# Reading a nanobody interface, one mutation at a time

The target is a helix-turn-helix protein from Alphaproteobacteria, or possibly one domain of it, from a family best known for binding DNA. The binder is a nanobody, a single antibody domain that usually grips its target with three loops, CDR1, CDR2 and CDR3.

Target: MTPEQCRAGRALVDWSRERLADASKVSHRTIVDFERGARAPRAGTLEALRHALEDLGVVFLASGEVKDGGPGVRLKKEG

Starting nanobody: QVQLAETGGGLVQPGGARTLSCAASESITSFLILGWYRQAPGKPRELVAEILHNGQLLYGDSLKGRFTISRDNAANTVNLQMNNLAPEDTALYYCNAFRFVNYRRAHYWGQGTQVTVSS

Computed backbone of the complex, before any changes:
Amino acid sequence: MTPEQCRAGRALVDWSRERLADASKVSHRTIVDFERGARAPRAGTLEALRHALEDLGVVFLASGEVKDGGPGVRLKKEG
Amino acid sequence: QVQLAETGGGLVQPGGARTLSCAASESITSFLILGWYRQAPGKPRELVAEILHNGQLLYGDSLKGRFTISRDNAANTVNLQMNNLAPEDTALYYCNAFRFVNYRRAHYWGQGTQVTVSS
Repeated sequence: MTPEQCRAGRALVDWSRERLADASKVSHRTIVDFERGARAPRAGTLEALRHALEDLGVVFLASGEVKDGGPGVRLKKEG
Repeated sequence: QVQLAETGGGLVQPGGARTLSCAASESITSFLILGWYRQAPGKPRELVAEILHNGQLLYGDSLKGRFTISRDNAANTVNLQMNNLAPEDTALYYCNAFRFVNYRRAHYWGQGTQVTVSS
């Protein structure tokens, strides 16, 4: 899960960073630092954030991955 | 359309307790988030409590320990147990439900039930 994907996931469920912090039990400061790209959190922290958003129906995609779901956006393939 | 109906409001003495109930016109298991909000006169609406479909509970900052949200799937209700009520808890209490419909966010609100704590 990238910082941009985390911001997008929160937007899909209309959650602030504070609400995601409460649901994931990850500190608000950690989420801010992660989404700014200032620091890569531990894998367990990333999993907690991703799981909290997945529990609300957010689907995260790897590069080129296809899964059934609603409308979404992604960057075009590099060149 | 989804309809939410709150009951259980009224006048309460300080230190008293109250249970609010929200009945839904559809199965409450169809929602991702069920919650209670409140609005006192001249103040913005604020979160009281939410229950996520996975059973996780979220509470407003100052309300932990006094208020408990629960759902009753058999009765198809979402309940708010309020204890040790104080005059600052006087507000109109709203039931809220959230889900996606055709991949769009859908929020549903009740009309509210008044809780008044005498000073």

Every structure and every outcome here is computed by a prediction model; nothing has been measured in an assay. Residues are numbered straight along each chain, not by an antibody scheme.

The site on the target mixes greasy and charged patches: Ala11, Leu12 and Val13, then Asp14 and Trp15, then Arg19, Asp22 and Ala23, with Asp55 and Leu56 on one side and the loop Gly69, Gly70 and Pro71 on another. In the starting model, the binder's CDR1 residues Leu32 and Ile33 lie against the target's Leu56, and Ile33 also reaches Trp15. In CDR2, Glu50 forms a salt bridge with Arg19, Leu52 covers Trp15, His53 and Asn54 hydrogen-bond at Asp55, Gln56 does so at Ala23, and Leu58 rests on Asp22. In CDR3, Phe100 meets Val13, Tyr103 covers the glycine-proline loop, and Arg105 spans Ala11, Val13 and Asp14.

Each variant below changes one or two binder residues in the best design so far. The new residues are kept only if the variant is predicted to be better.

## Tyr103 to Ile with Arg105 to Asn

Are Tyr103 to Ile and Arg105 to Asn, made together in CDR3, favourable changes for binding the target? No, they are predicted to be strongly unfavourable, and neither is kept. Tyr103 covers the target's Gly69, Gly70 and Pro71, while the side chain of Arg105 hydrogen-bonds to the backbone of Ala11 and lies against Val13 and Asp14. The model can't place the variant reliably, so its new contacts are unknown. One plausible reason is that Asn is shorter than Arg and has no positive charge to offer Asp14, but the pair can't be separated.

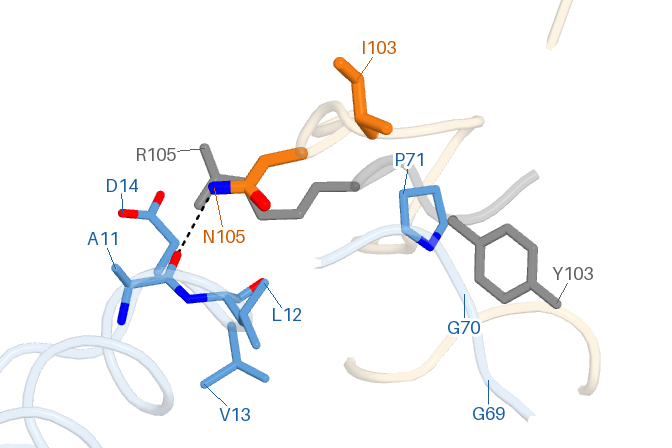
Close-up of Tyr103 to Ile and Arg105 to Asn, with the old side chains in gray, the new ones in orange and the target's Ala11, Leu12, Val13, Asp14, Gly69, Gly70 and Pro71 in blue. The close-ups each come from a single predicted structure, whose polar contacts are dashed; the discussion ignores those that don't recur across predictions.

## Leu52 to Met with Arg105 to Gly

Does a variant with Leu52 to Met in CDR2 and Arg105 to Gly in CDR3 hold on to the target more tightly? Seemingly not; its predicted grip loosens a great deal, and the best design so far stands. Leu52 sits on the target's Trp15, and Arg105 makes the contacts already described. No dependable placement emerges for the variant. Gly has no side chain at all, which probably costs more than exchanging one greasy residue for another, though only separate variants could show that.

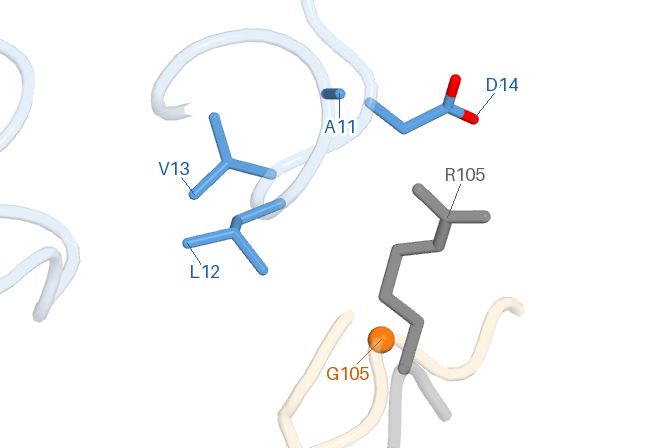
Close-up of Arg105 to Gly beside the target's Ala11, Leu12, Val13 and Asp14.

## Ile33 to Leu with Phe100 to Met

If the best design so far acquires Ile33 to Leu in CDR1 and Phe100 to Met in CDR3, which way does binding move? Downward, according to the prediction, so both mutations are dropped. Ile33 nestles against the target's Trp15 and Leu56, and Phe100 against Val13. Both replacements are still greasy, so loss of hydrophobic character is not the explanation. Shape may matter, since Met lacks the aromatic ring of Phe, but the variant's position is too uncertain to say more.

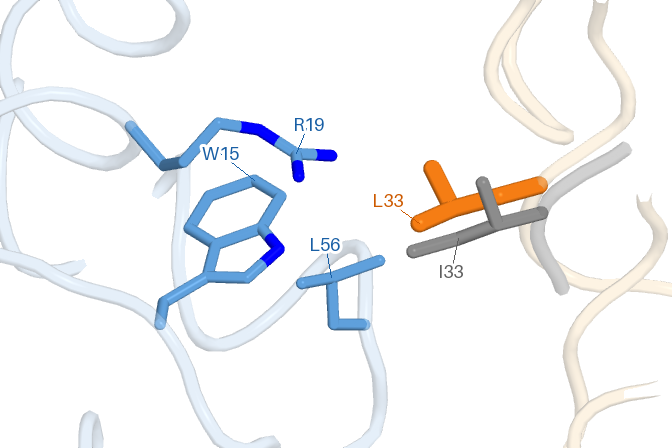
Close-up of Ile33 to Leu beside the target's Trp15, Arg19 and Leu56.

## Leu52 to Tyr

What happens to affinity for the target when Leu52 to Tyr is introduced into CDR2? It is predicted to fall sharply, and Leu52 stays. This mutation is alone, so the loss belongs to it. Leu52 packs against the target's Trp15, and with Tyr in its place the model no longer finds a trustworthy arrangement. Tyr is bulkier and carries a polar hydroxyl, so it may simply not fit the space Leu fills.

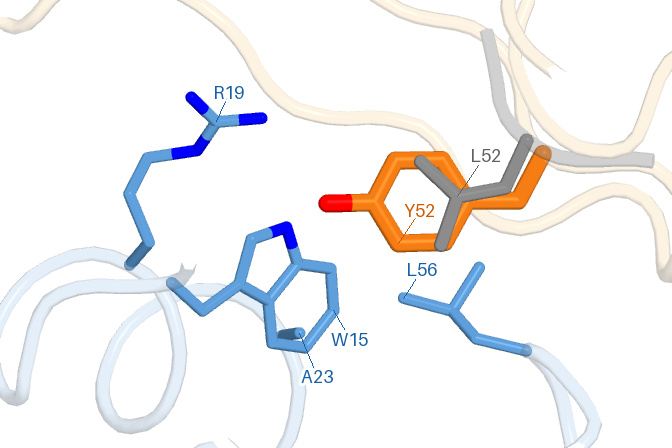
Close-up of Leu52 to Tyr beside the target's Trp15, Arg19, Ala23 and Leu56.

## Asn54 to Gln with Leu58 to Tyr

Say we engineer Asn54 to Gln and Leu58 to Tyr into CDR2. Gain, loss, or no real change? A loss, by prediction, and neither is carried forward. Here the contacts can be followed. Asn54 gives up its hydrogen bond to the target's Asp55, and Gln54 only rests against that residue. Tyr58 touches Arg19 as well as Asp22, where Leu58 met Asp22 alone. Elsewhere, Ile33 loses Trp15, and Gln56 leaves Ala23 to hydrogen-bond with Asp55. The bulkier Tyr may be disturbing its neighbours, but Gln54 could equally be involved.

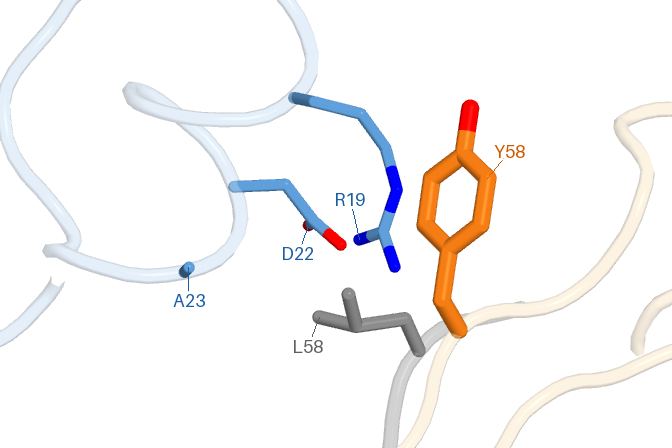
Close-up of Leu58 to Tyr beside the target's Arg19, Asp22 and Ala23.

## Asn54 to Glu with Gln56 to Trp

Is binding enhanced by the variant with Asn54 to Glu and Gln56 to Trp, both in CDR2? No, it is predicted to be greatly diminished, and the best design so far is unchanged. Asn54 hydrogen-bonds to the target's Asp55, and the side chain of Gln56 does the same to the backbone of Ala23. The variant's pose is unreliable. Glu54 would bring a negative charge towards the negative Asp55, a likely source of repulsion, though the large Trp may share the blame.

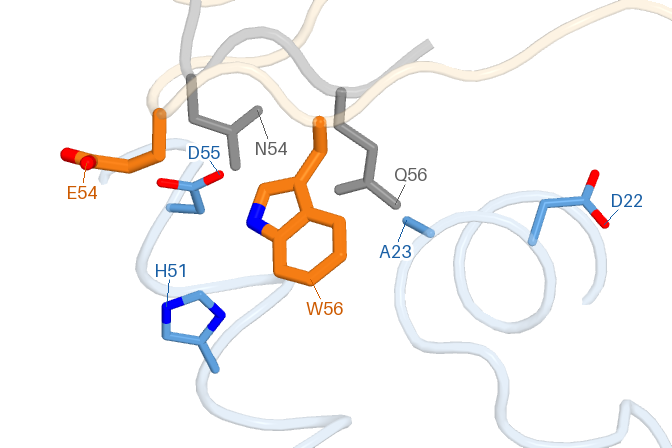
Close-up of Asn54 to Glu and Gln56 to Trp beside the target's Asp22, Ala23, His51 and Asp55.

## Ile33 to Thr with Gln56 to Tyr

Could Ile33 to Thr in CDR1 and Gln56 to Tyr in CDR2 be a favourable combination? The prediction says no, it is unfavourable, and both original residues remain. Ile33 offers a greasy surface to the target's Trp15 and Leu56, while Gln56 hydrogen-bonds to the backbone of Ala23 and lies against it. What replaces those contacts is unclear. Thr is smaller and more polar than Ile, a poorer match for a greasy patch, but the effect of Tyr56 can't be told apart from it.

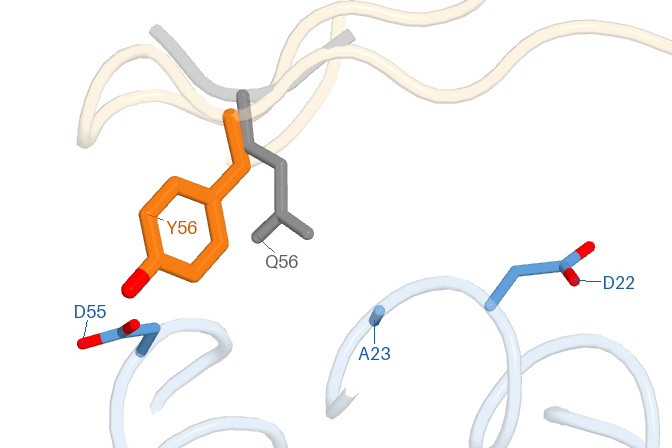
Close-up of Gln56 to Tyr beside the target's Asp22, Ala23 and Asp55.

## His53 to Ile with Val101 to Ile

Does the variant with His53 to Ile in CDR2 and Val101 to Ile in CDR3 hold on more tightly? Seemingly not; its predicted grip stays about the same, so the best design so far is kept. The side chain of His53 hydrogen-bonds to the backbone of the target's Asp55, whereas Ile53 only grazes that residue. Val101 has no lasting contact before or after. The hydrogen bond may therefore be worth little, unless Ile101 quietly compensates.

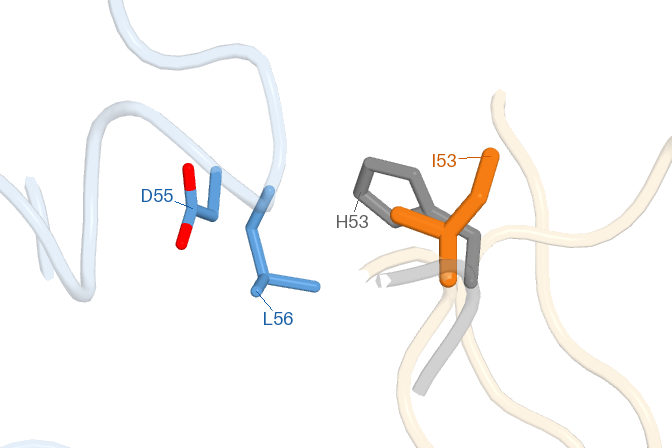
Close-up of His53 to Ile beside the target's Asp55 and Leu56.

## Tyr59 to Trp with His107 to Arg

Suppose the best design so far acquires Tyr59 to Trp in CDR2 and His107 to Arg in CDR3. Which direction does binding move? Upward, the model predicts, and both mutations are carried forward. The contacts explain little of this. Neither original residue holds the target steadily; Trp59 just brushes Asp22, and Arg107 still has no settled partner. The visible gain is at an unchanged residue, Arg105, which now also packs against the target's Leu12. Which mutation helps remains open.

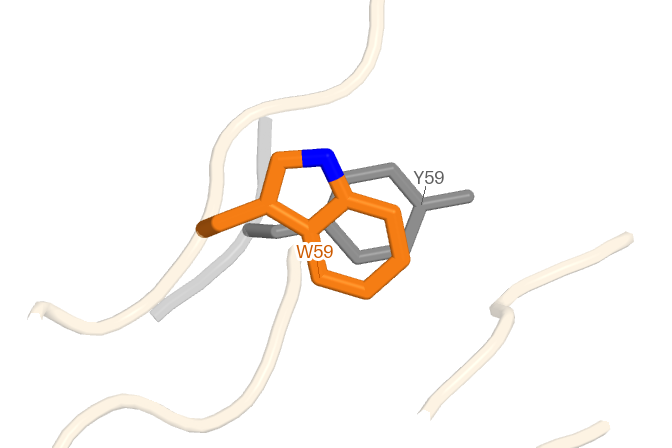
Close-up of Tyr59 to Trp, with no target residue close enough to be drawn.

## Glu50 to Met

What does Glu50 to Met in CDR2 do to affinity? Affinity is predicted to rise, and Met50 joins the best design so far. That may surprise, because Glu50 forms a salt bridge with the target's Arg19 and Met can't. Met50 instead lies against the same Arg19. Since this mutation is alone, the gain is its own: the salt bridge seems dispensable here, perhaps because Met's flexible, greasy chain suits the long carbon stem of Arg.

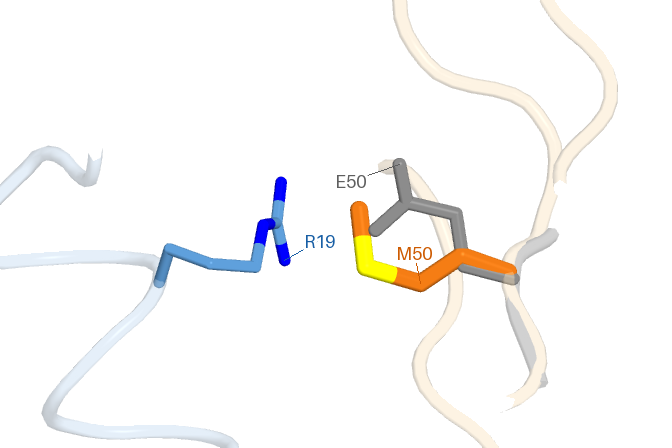
Close-up of Glu50 to Met beside the target's Arg19.

## Trp59 to Tyr with Phe98 to Val

Now engineer in Trp59 to Tyr, which restores the starting residue in CDR2, along with Phe98 to Val in CDR3. Gain, loss, or no real change? A large loss, by prediction, so Trp59 and Phe98 stay. Both have only light contacts, Trp59 with the target's Arg19 and Asp22, Phe98 with Leu12 and Val13. The variant has no reliable pose. Both mutations shrink an aromatic side chain or remove it, which may weaken the support around the site, but the contacts alone don't account for so large a drop.

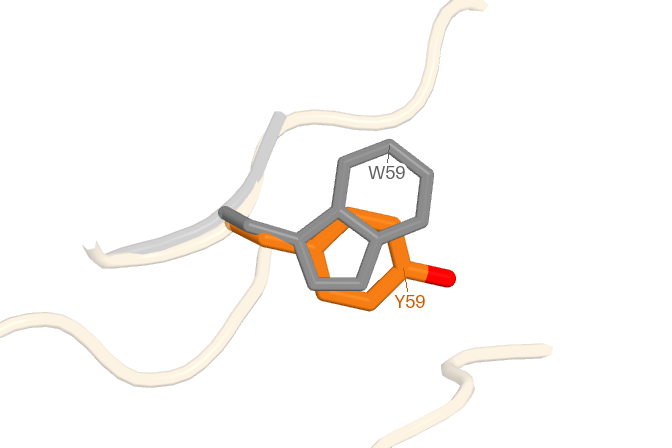
Close-up of Trp59 to Tyr, with the variant laid onto the earlier design's pose and no target residue close enough to be drawn.

## Arg105 to Val with Arg107 to Met

Is binding enhanced by the variant with Arg105 to Val and Arg107 to Met in CDR3? No, it is predicted to be much diminished, and both arginines remain. By now Arg105 has a salt bridge with the target's Asp14, besides packing on Leu12 and bonding to the backbone of Ala11. Arg107 hovers near Val13 and Asp14. The variant removes two positive charges close to a negative residue, a sensible reason for the loss, although its own placement is not dependable.

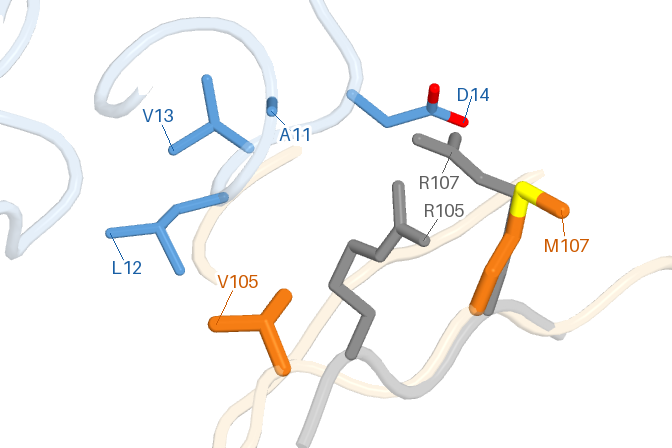
Close-up of Arg105 to Val and Arg107 to Met, with the variant laid onto the earlier design's pose, beside the target's Ala11, Leu12, Val13 and Asp14.

## Leu58 to Phe

Is Leu58 to Phe, a single mutation in CDR2, favourable for binding? No, it is predicted to be unfavourable, and Leu58 is retained. Leu58 now rests on the target's Arg19, Asp22 and Ala23, and Phe58 touches the same three residues. The contact list therefore doesn't explain the loss. Phe is larger and more rigid, so a poorer fit is possible.

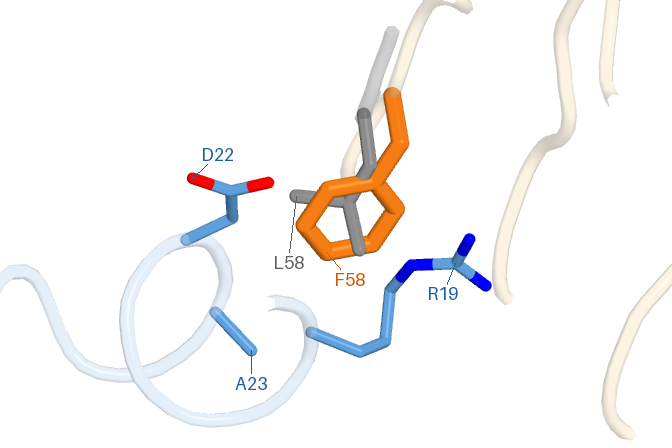
Close-up of Leu58 to Phe beside the target's Arg19, Asp22 and Ala23.

## Leu52 to Tyr with Leu58 to Ala

Does the variant with Leu52 to Tyr and Leu58 to Ala, both in CDR2, grip the target more tightly? Seemingly not; the predicted grip loosens severely, and neither mutation is kept. Leu52 covers the target's Trp15, and Leu58 covers Arg19, Asp22 and Ala23. The variant can't be positioned with confidence. Tyr52 was already costly alone in the starting background, and Ala58 leaves a much smaller greasy surface, so both may contribute.

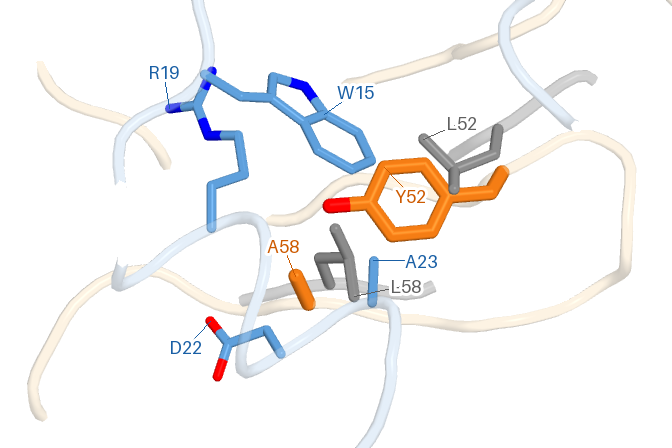
Close-up of Leu52 to Tyr and Leu58 to Ala beside the target's Trp15, Arg19, Asp22 and Ala23.

## Gln56 to Ile

If the best design so far takes on Gln56 to Ile in CDR2, where does binding go? Downward, most likely, and Gln56 stays. Its side chain hydrogen-bonds to the backbone of the target's Ala23 and packs there too, while Ile56 keeps no lasting contact. With a single mutation, the reading is fairly direct: Ile can't form a side-chain hydrogen bond, and its greasiness doesn't appear to make up for that.

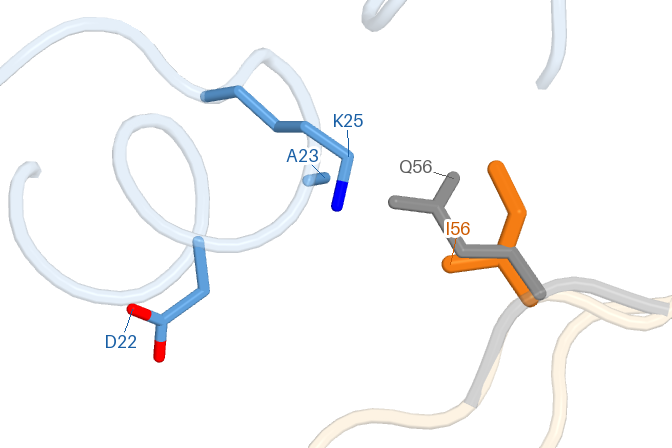
Close-up of Gln56 to Ile beside the target's Asp22, Ala23 and Lys25.

## Leu58 to Tyr with Arg105 to Phe

What happens to affinity when Leu58 to Tyr in CDR2 and Arg105 to Phe in CDR3 are introduced together? It is predicted to fall steeply, and the best design so far is untouched. Leu58 lies over the target's Arg19, Asp22 and Ala23, and Arg105 pairs with Asp14. The variant's new contacts can't be trusted. Phe is large but uncharged, so it can't replace the salt bridge to Asp14; how much Tyr58 adds to the damage is unknown.

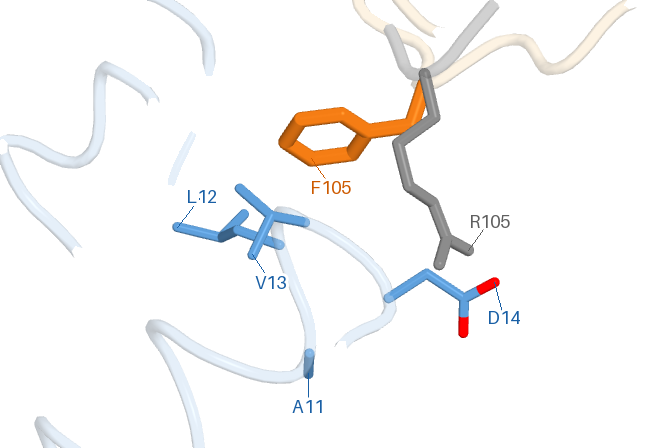
Close-up of Arg105 to Phe beside the target's Ala11, Leu12, Val13 and Asp14.

## Met50 to Asp with Asn54 to Arg

Say we engineer Met50 to Asp and Asn54 to Arg into CDR2. Gain, loss, or no real change? A gain, by prediction, and both are carried forward. Met50 packs on the target's Arg19, and Asp50 has no steady contact. Asn54's hydrogen bond to Asp55 gives way to a salt bridge and packing from Arg54. In addition, Trp59 hydrogen-bonds through its backbone to Asp22, and Arg107 forms a salt bridge with Asp14. Opposite charges meeting at Asp55 are the likeliest help, but Asp50's share is not isolated.

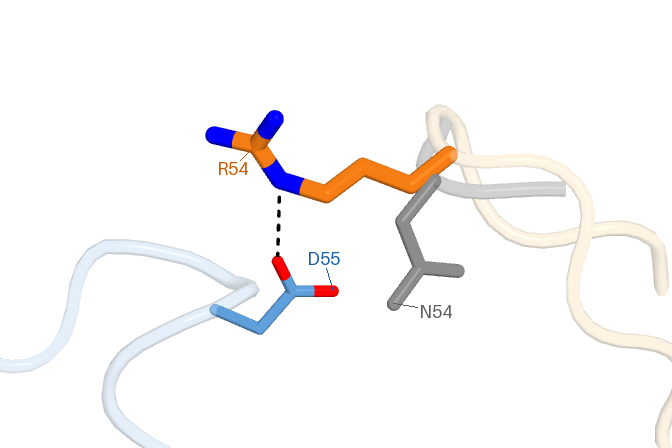
Close-up of Asn54 to Arg beside the target's Asp55.

## The overall best design

The last variant is the overall best, predicted to be far better than the start. It differs at four positions: Glu50 to Asp, by way of Met, Asn54 to Arg, Tyr59 to Trp and His107 to Arg. The model is moderately confident in its interface.

Final nanobody: QVQLAETGGGLVQPGGARTLSCAASESITSFLILGWYRQAPGKPRELVADILHRGQLLWGDSLKGRFTISRDNAANTVNLQMNNLAPEDTALYYCNAFRFVNYRRARYWGQGTQVTVSS

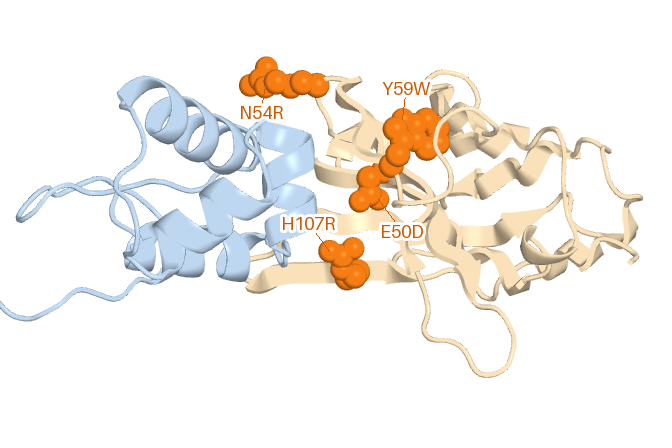
The whole final complex, with the target in pale blue, the binder in pale orange and the side chains that differ from the start as orange spheres.

## What this target wants from a binder

The predictions favor a greasy centre ringed by well-placed charge. Leu52 belongs over the target's Trp15; Tyr fails there even alone. Leu58 suits the patch of Arg19, Asp22 and Ala23, where Phe alone is worse and Tyr and Ala fail in pairs. Ile33, Phe100 and Tyr103 also look worth keeping, though they were only tested alongside other mutations.

The target's acidic residues call for positive partners. Arg105, near Asp14, appears in four losing pairs, replaced by Asn, Gly, Val or Phe, so it is probably important, though never tested alone. Arg54 facing Asp55 and Arg107 facing Asp14 fit the same logic, with their separate contributions unproven. Gln56 needs its polar side chain at Ala23, as Ile shows on its own.

Position 50 is more forgiving: Met beats Glu, and Asp is accepted beside Arg54. Trp59 came in with a favourable pair, so its own value is uncertain, as is that of His53. What the predictions advise against is bulk at position 52 or 58, loss of charge at 105 and, more tentatively, a negative side chain facing Asp55.